Fitting an antibody Fv to a charged site on a dehydratase

How does an antibody grip a surface that offers plenty of charge and little hydrophobic area? On 3-hydroxydecanoyl-[acyl-carrier-protein] dehydratase from Pseudomonadota, the site pairs a loop bearing acidic residues with a stretch rich in lysine and arginine. Covering such groups strips away their water, so a binder must offer well-placed partners in return. All structures and binding outcomes here are computed predictions, and none comes from an experiment.

Target: MVDKRNSYKKEDLDASGRGKLFGENGPPLPSGNMLMMDRITTMTESGGNYDKGFIEAEFDIKPDLWFFSCHFTNDPVMPGCLGLDAMWQLVGFYLGWLGGKGKGRALGVGEVKFTGQVLPTAKKVTYRIHLKRVINRKLIMGVADGEVLVDDKCIYTAKDLKVGLFQDTSSF

Starting design: VH: EVQLQQSGAELVKPGASVKLSCTASGFTITSSRMHWVKQRPEQGLEWIGRITPSDGYTRYDPKFQGKATITADTSSNSAYLQVSSLTSEDTAVYYCAREDIEDEEDDYWGQGTSVTVSS VL: DIQMTQTTSSLSASLGDRVTISCRASQDIEGHLNWYQQKPDGTVKLLIYYANDLYSGVPSRFSGSGSGTDYSLTISNLEQEDVATYFCQQDYRKYTTFGGGTKLEIK

The predicted pose of the binder on its target:
């Protein structure tokens, strides 16, 4: 049985990255520099825009984060693609939280809009995920909409984030 | 085997309340969102609302807000619908239905409970 | 609230016919549309979910189509057991609504 909590601390997310949170064959989060959140503050099977589940997570912004020195030299800004990836990470985490087994893979996204930026002077990024579908047939798949906020201002939106869990990824 | 067993038919007086039950077997209701649906004689289906038993969250159609109350008891693996201030408009068959949180395909309906408001 | 309209309230057809039942939503529901069958004895079963996905155990003569605001249920090769009322239902956002139903009869 999955340890199904409504919130997770950094050490729990690090444990997920080592395959140690959702049991054997549960999908891990990325580890190290690719883990794009520090905590999950809300995790529910209800609520969100569709009443089908909701995730809220936070990422603390510090000037010394790895991407500020290289994206871009003399023009530091968090890459938008990392915010997008964070949203996929959370959809995959949700599937594992429900007890899904397999290796997580992003399958796509519909519309994505980037209308603001995350500078080294920001304090916090917040991710919000609104689950729309969970399918458990040959493939376990989640579909969600997402938002990224910096210091409480919405800067990214994504529609139809799709993540699947796979038993066999050898043919990708 | 998944089953939803609903309580028996009710004959009630106007102004009273009724509480209907829906007991699950073959699954634990904390894996589900449980819905209630009303069907008046010779009429269509009308969604009342749902509960998510794992966190107690409820959502009602506005027409039933204040009229219907949906609850769940995880220890008895049951969902309940209470309808208050009964009138002839409440004479109907009431269905409970399961929505699986882990697989949107997995759907199941109870047999329905007939409620007749006397007069 | 999202309103669901089934303009045909009853439909009469012959065994073996192909019938199509229409359903229109008052706004884009992004394919969050299900089809239910209610038999004369009151039994309700899911046929189609997410506009066009066939529920497990449902005969392949049932199919769903549509997107946006316009959806259809098609029954090919109509059989006697298909005598029922068919409801569309949206579960797009926080509220769920049913269409008024289409009663199918065999001549």
């Amino acid at each position: 049985m999955v340890d199904k909590r409504n919130s997770y601390k950094k050490e729990d997310l690090d444990a997920s990255g080592r395959g140690k949170l959702f049991g054997e064959n549960g999908p891990p989060l990325p580890s190290g520099n690719m883990l794009m959140m520090d905590r999950i503050t809300t995790m529910t099977e209800s609520g969100g825009n569709y009443d089908k589940g909701f995730i809220e997570a936070e990422f603390d912004i510090k000037p010394d984060l790895w991407f500020f020195s290289c994206h871009f030299t003399n023009d530091p800004v968090m890459p938008g693609c990392l915010g997008l990836d964070a949203m996929w990470q959370l959809v995959g985490f949700y599937l594992g939280w429900l007890g899904g087994k397999g290796k997580g893979r992003a399958l796509g996204v519909g519309e994505v809009k980037f209308t603001g930026q995350v500078l080294p002077t920001a304090k916090k990024v917040t991710y919000r995920i609104h689950l729309k579908r969970v399918i458990n047939r040959k493939l376990i798949m989640g579909v969600a909409d997402g938002e990224v906020l910096v210091d409480d201002k919405c800067i990214y939106t994504a529609k139809d984030l799709k993540v699947g869990l796979f038993q066999d990824t050898s043919s990708f | 085997e998944v089953q939803l067993q609903q309580s028996g038919a009710e004959l009630v007086k106007p102004g009273a309340s009724v509480k209907l039950s829906c007991t699950a077997s073959g699954f634990t209701i904390t894996s589900s969102r449980m819905h209630w649906v009303k069907q008046r004689p010779e009429q269509g289906l009308e969604w009342i609302g749902r509960i998510t038993p794992s966190d107690g969250y409820t959502r009602y159609d506005p027409k039933f807000q204040g009229k219907a109350t949906i609850t769940a008891d995880t220890s008895s693996n049951s969902a309940y619908l209470q309808v208050s201030s009964l009138t002839s408009e409440d004479t109907a068959v009431y269905y409970c239905a399961r929505e699986d949180i882990e697989d949107e395909e997995d759907d199941y309906w109870g047999q329905g409970t007939s409620v007749t408001v006397s007069s | 609230d999202i309103q669901m309209t089934q303009t045909t309230s009853s439909l009469s057809a012959s065994l073996g016919d192909r019938v199509t039942i229409s359903c229109r939503a008052s706004q884009d529901i992004e394919g969050h549309l299900n089809w239910y069958q209610q038999k004369p004895d009151g039994t309700v079963k899911l046929l189609i979910y997410y506009a066009n996905d066939l529920y497990s155990g449902v005969p392949s003569r049932f199919s769903g189509s549509g997107s946006g605001t316009d959806y259809s249920l098609t029954i090919s090769n109509l059989e006697q057991e298909d005598v029922a009322t068919y409801f569309c239902q949206q579960d797009y956002r926080k509220y769920t609504t049913f269409g008024g139903g289409t009663k199918l009869e065999i001549k």

Numbering is sequential along each chain rather than by an antibody scheme. Binder residues carry VH or VL, and all others are the target's. At the start, VH R50 and VH R59 form salt bridges with D51 in the loop, while VH E104 and VL D53 pair with R133 in the basic stretch. Each candidate is made from, and compared with, the best so far, called the working design.

Q: What does VH R59H do in CDR-H2?

A: It is predicted to destabilize the complex and is dropped. Histidine lies against D51 and hydrogen-bonds to it, but the arginine's salt bridge is gone. A mostly neutral ring is probably a poorer partner for that carboxylate.

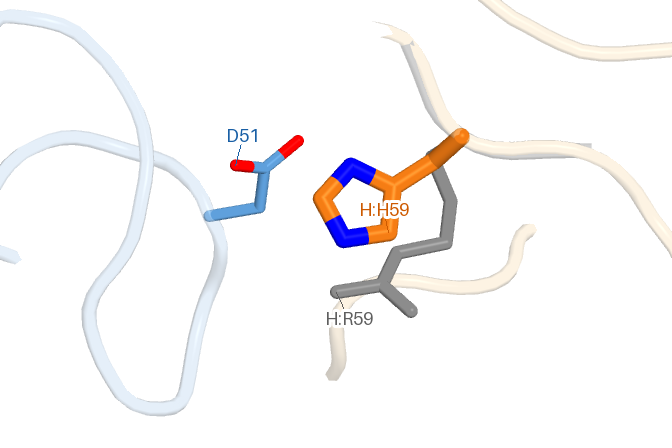
VH R59H beside target D51, with the old side chain gray, the new one orange and target residues blue. Throughout, dashed lines are the polar contacts of just the one model drawn; the text goes by what most predictions agree on, which may be fewer bonds.

Q: What about VH T52H with VH R59S?

A: This candidate scores far below the working design. Serine also trades the D51 salt bridge for a hydrogen bond, while VH H52 adds E45 to the threonine's contact with S46. The lost charge plausibly hurts again, though the histidine may share the blame.

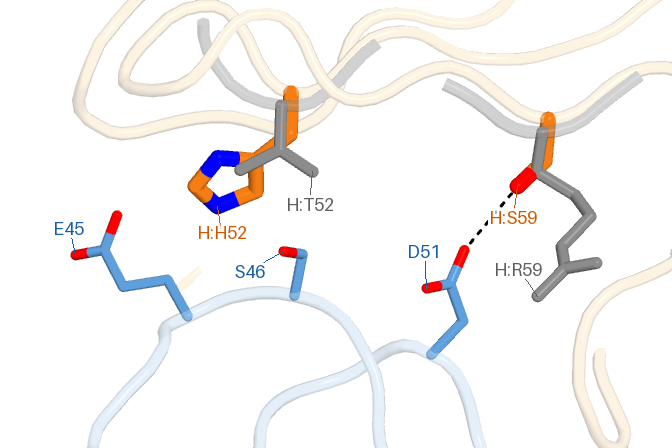
VH T52H and VH R59S with target E45, S46 and D51.

Q: Does one extra methylene in the same loop, VH D55E, matter?

A: The swap is predicted to stabilize the complex and enters the working design. Aspartate only hydrogen-bonds to S46. Glutamate keeps that bond, reaches the backbone of E45 and S46, and rests against T44 and E45. The added reach appears to outweigh the like charge on E45.

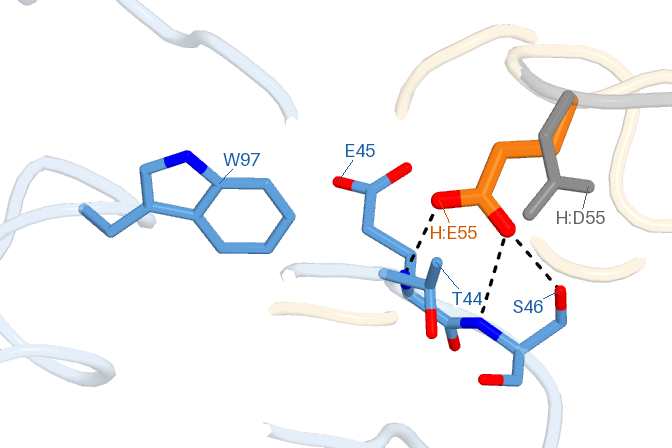
VH D55E with target T44, E45, S46 and W97.

Q: How do VL D53S in CDR-L2 and VL Y92M in CDR-L3 fare?

A: They are predicted to destabilize the complex greatly. Serine gives up the salt bridge to R133, and methionine only grazes target Y50, where the tyrosine sat snugly. VL R93 loses that ring too. A new bridge from VL D91 to R133 evidently cannot compensate.

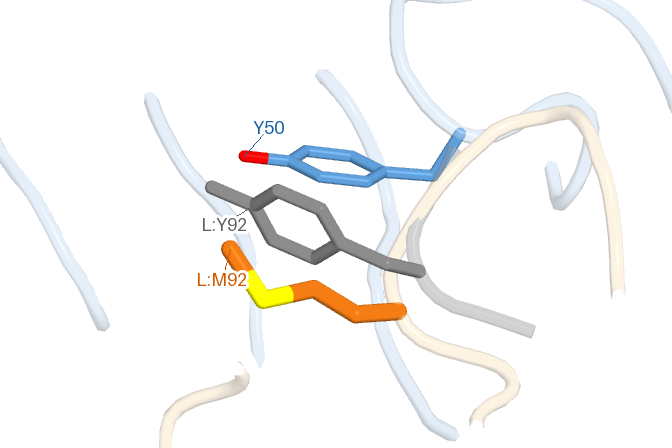
VL Y92M beside target Y50.

Q: Suppose VH D103A in CDR-H3 comes with VL Y50I in CDR-L2?

A: The pair scores below the working design. Isoleucine preserves the contact with R133, but alanine forfeits the aspartate's salt bridge to R137 and hydrogen bond to the N136 backbone. Neighbouring VH E104 also lets go of R133 and V134, making CDR-H3 the likelier source of the loss.

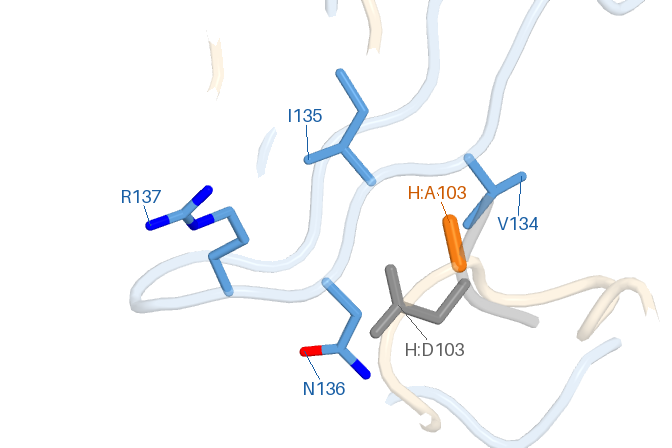
VH D103A with target V134, I135, N136 and R137.

Q: What follows from VL E30D in CDR-L1 plus VL Y92K?

A: The prediction is a destabilized complex. The shorter acid keeps its bridge to K159 but loses K132. Lysine finds no lasting partner, and target Y50 again loses both VL Y92 and VL R93, suggesting that it prefers an aromatic neighbour.

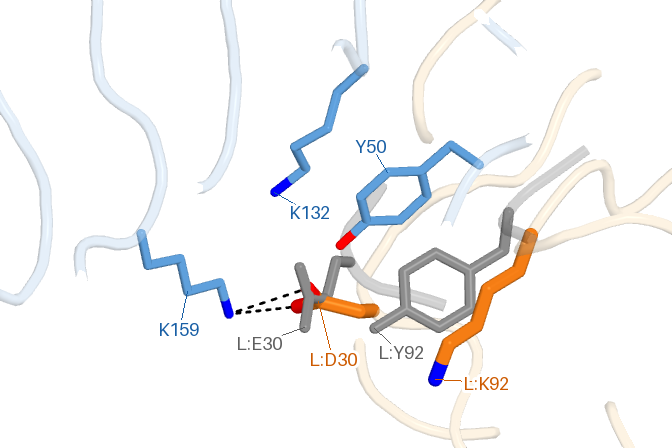
VL E30D and VL Y92K with target Y50, K132 and K159.

Q: And VH T52F together with VH D106Q in CDR-H3?

A: These score far below the working design. Phenylalanine spreads from S46 onto E45 and D51, while glutamine loses a faint touch on R137. Elsewhere, VH R33 stops packing against K52, and VH E104 loses its bonds to R133 and V134. The bulky ring may disturb the fit, but neither swap is tested alone.

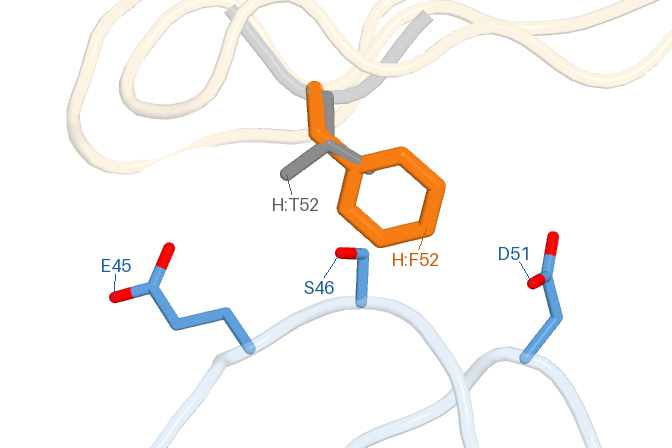
VH T52F with target E45, S46 and D51.

Q: What happens when CDR-H3 exchanges two acids, through VH E102R and VH E104T?

A: The candidate scores above the working design and replaces it. Arginine settles against L98, which the glutamate only brushed. Threonine surrenders the R133 salt bridge and the I135 contact, but keeps the backbone pairing with V134 and adds packing and another hydrogen bond there. Closer fit may repay the lost bridge, though the credit cannot be divided.

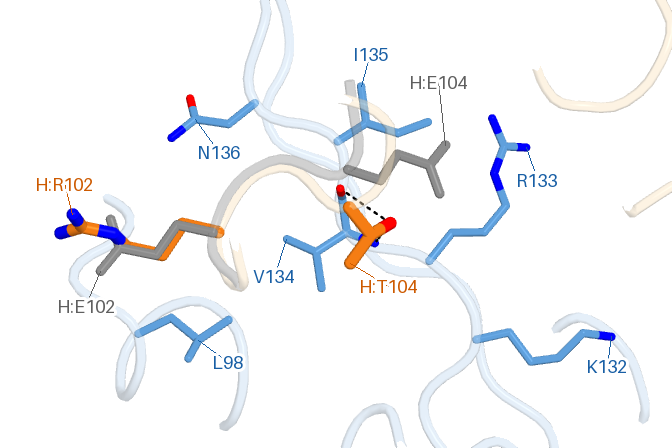
VH E102R and VH E104T with target L98 and K132 through N136.

Q: Where do VH Y57H in CDR-H2 and VH E105D in CDR-H3 lead?

A: They score level with the working design, which stays. Histidine retains the contact with S46 but loses the tyrosine's packing and hydrogen bond with D51. Aspartate maintains the glutamate's bridge to R133 and also leans against it.

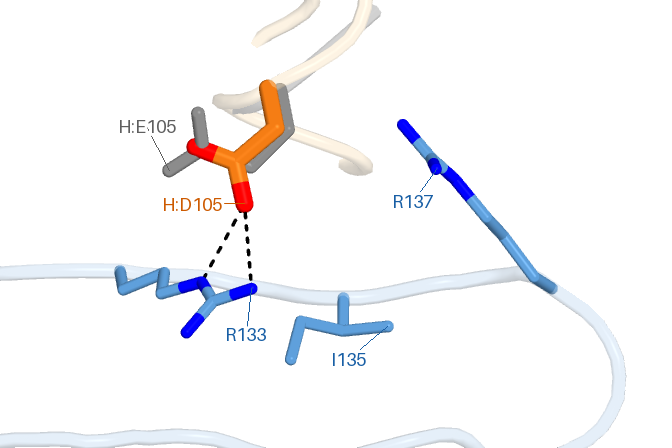
VH E105D with target R133, I135 and R137.

Q: What does VH E105D do alone?

A: Predicted stability is essentially unchanged, and the swap is not kept. Either acid bridges to R133, so length seems unimportant here, even though some nearby CDR-H3 packing slips.

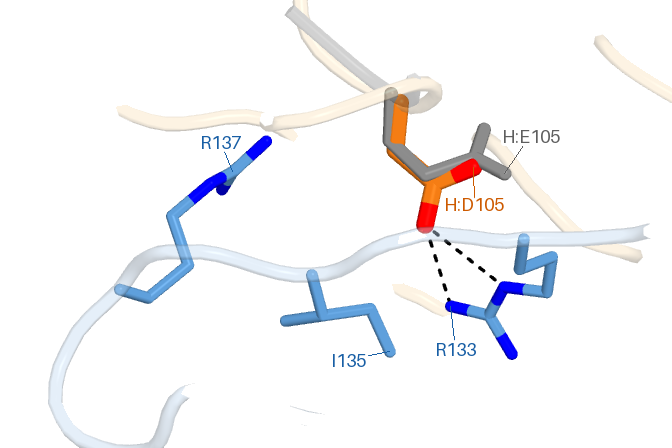
VH E105D near target R133, I135 and R137.

Q: And VH Y57H alone?

A: It ties with the working design and is left out. Again S46 is held and D51 released, so the tyrosine's hydrogen bond looks dispensable, perhaps because arginines already serve D51.

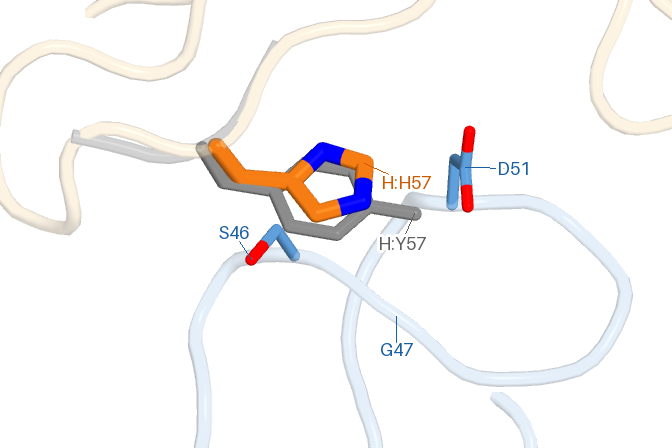
VH Y57H with target S46, G47 and D51.

Q: What if VH E55D accompanies VL Y50V?

A: Together they are predicted to destabilize the complex. Aspartate retreats to its hydrogen bond with S46, giving up the backbone bonds and packing, which fits the earlier gain from glutamate. Valine still meets R133, but VL D53 loses its bridge there, so both swaps may contribute.

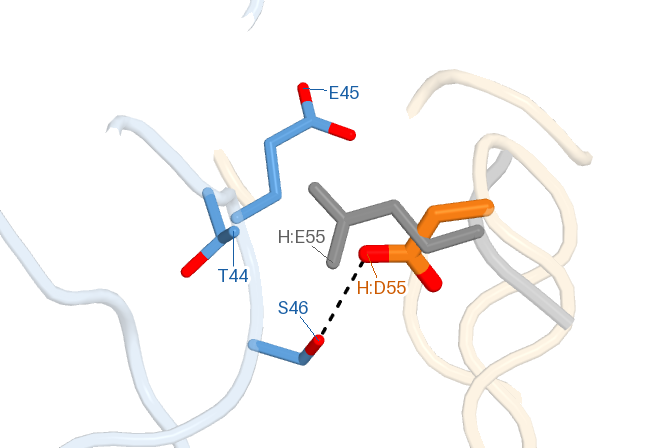
VH E55D with target T44, E45 and S46.

Q: How does neutralizing a CDR-L3 acid, VL D91N, turn out?

A: It scores about the same and is not adopted. In this working design the aspartate only skims K52, as does the asparagine, so there is apparently little to lose.

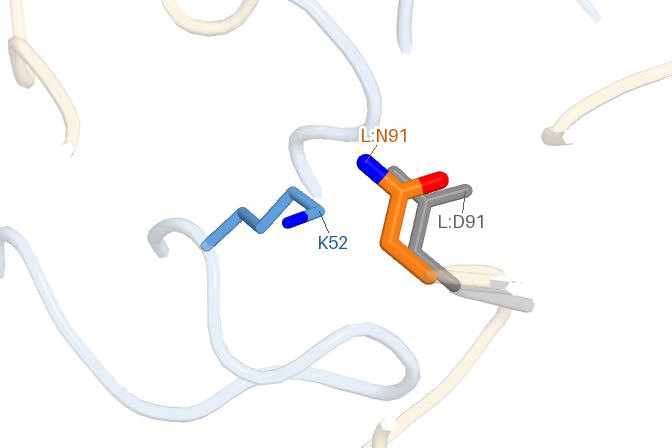
VL D91N beside target K52.

Q: What comes of a proline in CDR-L2, VL Y55P?

A: Predicted stability holds steady, and the tyrosine stays. Both residues sit at the fringe, hardly reaching R137. VL D91 regains a bridge to K52 while VH T104 loses packing, shifts that may offset each other.

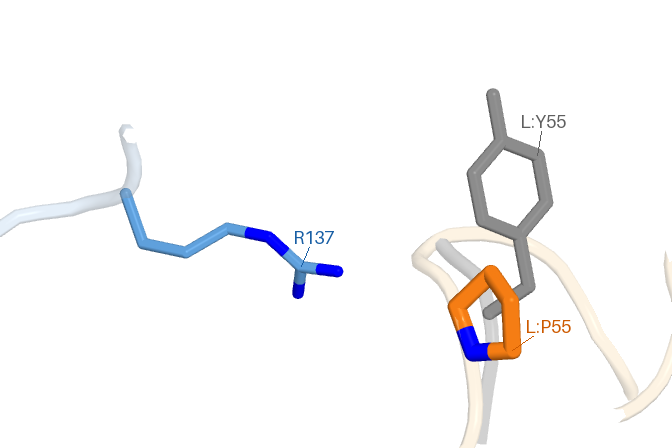
VL Y55P beside target R137.

Q: What about removing a framework hydroxyl with VL Y49F?

A: The candidate scores on a par with the working design and is set aside. Tyrosine makes only glancing contact with R133 and R137, and phenylalanine with R133 alone, so the hydroxyl seems to add little.

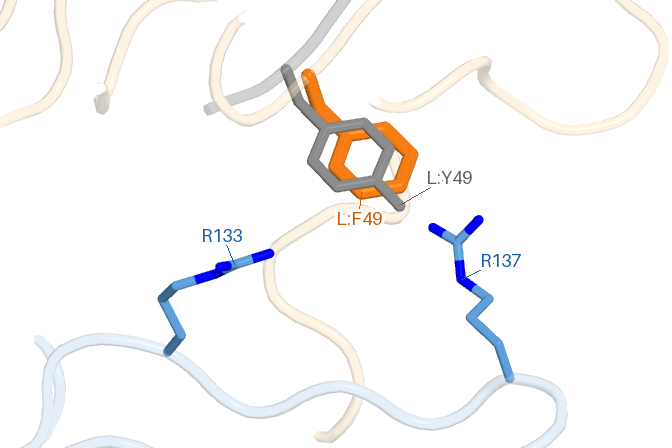
VL Y49F with target R133 and R137.

Q: What does reversing charges in CDR-H3, with VH D103K and VH D106R, bring?

A: It is predicted to destabilize the complex. Lysine loses the aspartate's bridge to R137 and its close fit along I135 to R137, while arginine makes no stable contact. VH E99 also loses its bridge to K52. Positive charges probably sit poorly so near R137.

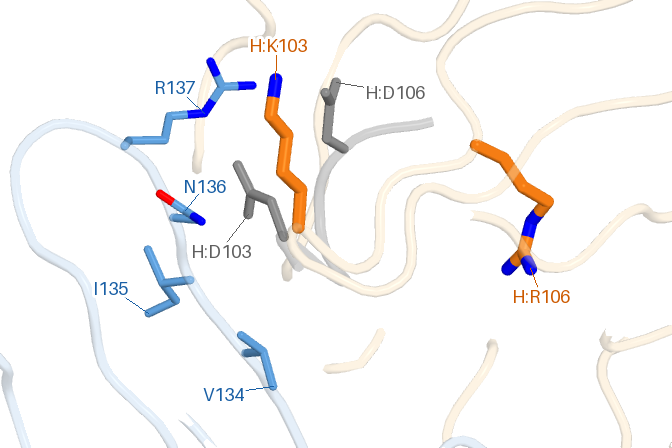
VH D103K and VH D106R with target V134, I135, N136 and R137.

The best design overall carries VH D55E, VH E102R and VH E104T. It scores far above the start, and its interface is predicted with confidence.

Final design: VH: EVQLQQSGAELVKPGASVKLSCTASGFTITSSRMHWVKQRPEQGLEWIGRITPSEGYTRYDPKFQGKATITADTSSNSAYLQVSSLTSEDTAVYYCAREDIRDTEDDYWGQGTSVTVSS VL: DIQMTQTTSSLSASLGDRVTISCRASQDIEGHLNWYQQKPDGTVKLLIYYANDLYSGVPSRFSGSGSGTDYSLTISNLEQEDVATYFCQQDYRKYTTFGGGTKLEIK

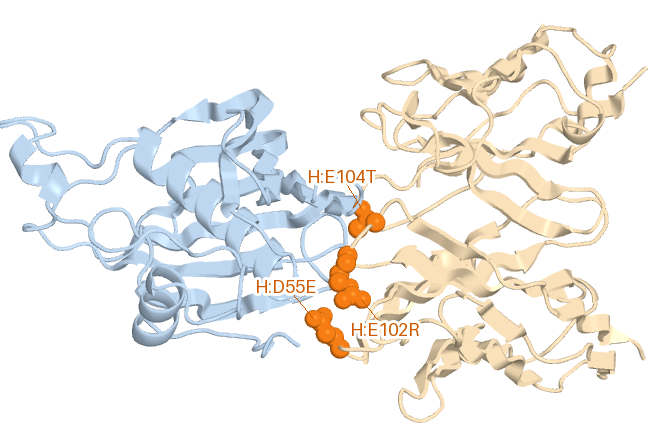
The final complex, with the target pale blue, the binder pale orange and side chains that differ from the start as orange spheres.

At the target's loop, the predictions favor glutamate at VH 55, long enough to reach the backbone of E45 and S46, and arginine at VH 59 to pair with D51 alongside VH R50. The other preferences rest on paired swaps and are less certain: a small residue at VH 52, an aromatic ring at VL 92 against target Y50, and arginine at VH 102 against L98 together with threonine at VH 104 along V134.

Facing the basic residues, the predictions favor keeping acids at VH 103 for R137, VL 53 for R133 and VL 30 for K159, while either acid serves at VH 105. VH 57, VL 49, VL 55 and VL 91 tolerate the swaps tried. The predictions argue against rings at VH 52, a shorter acid at VH 55, a neutral residue at VH 59 and positive charge beside R137.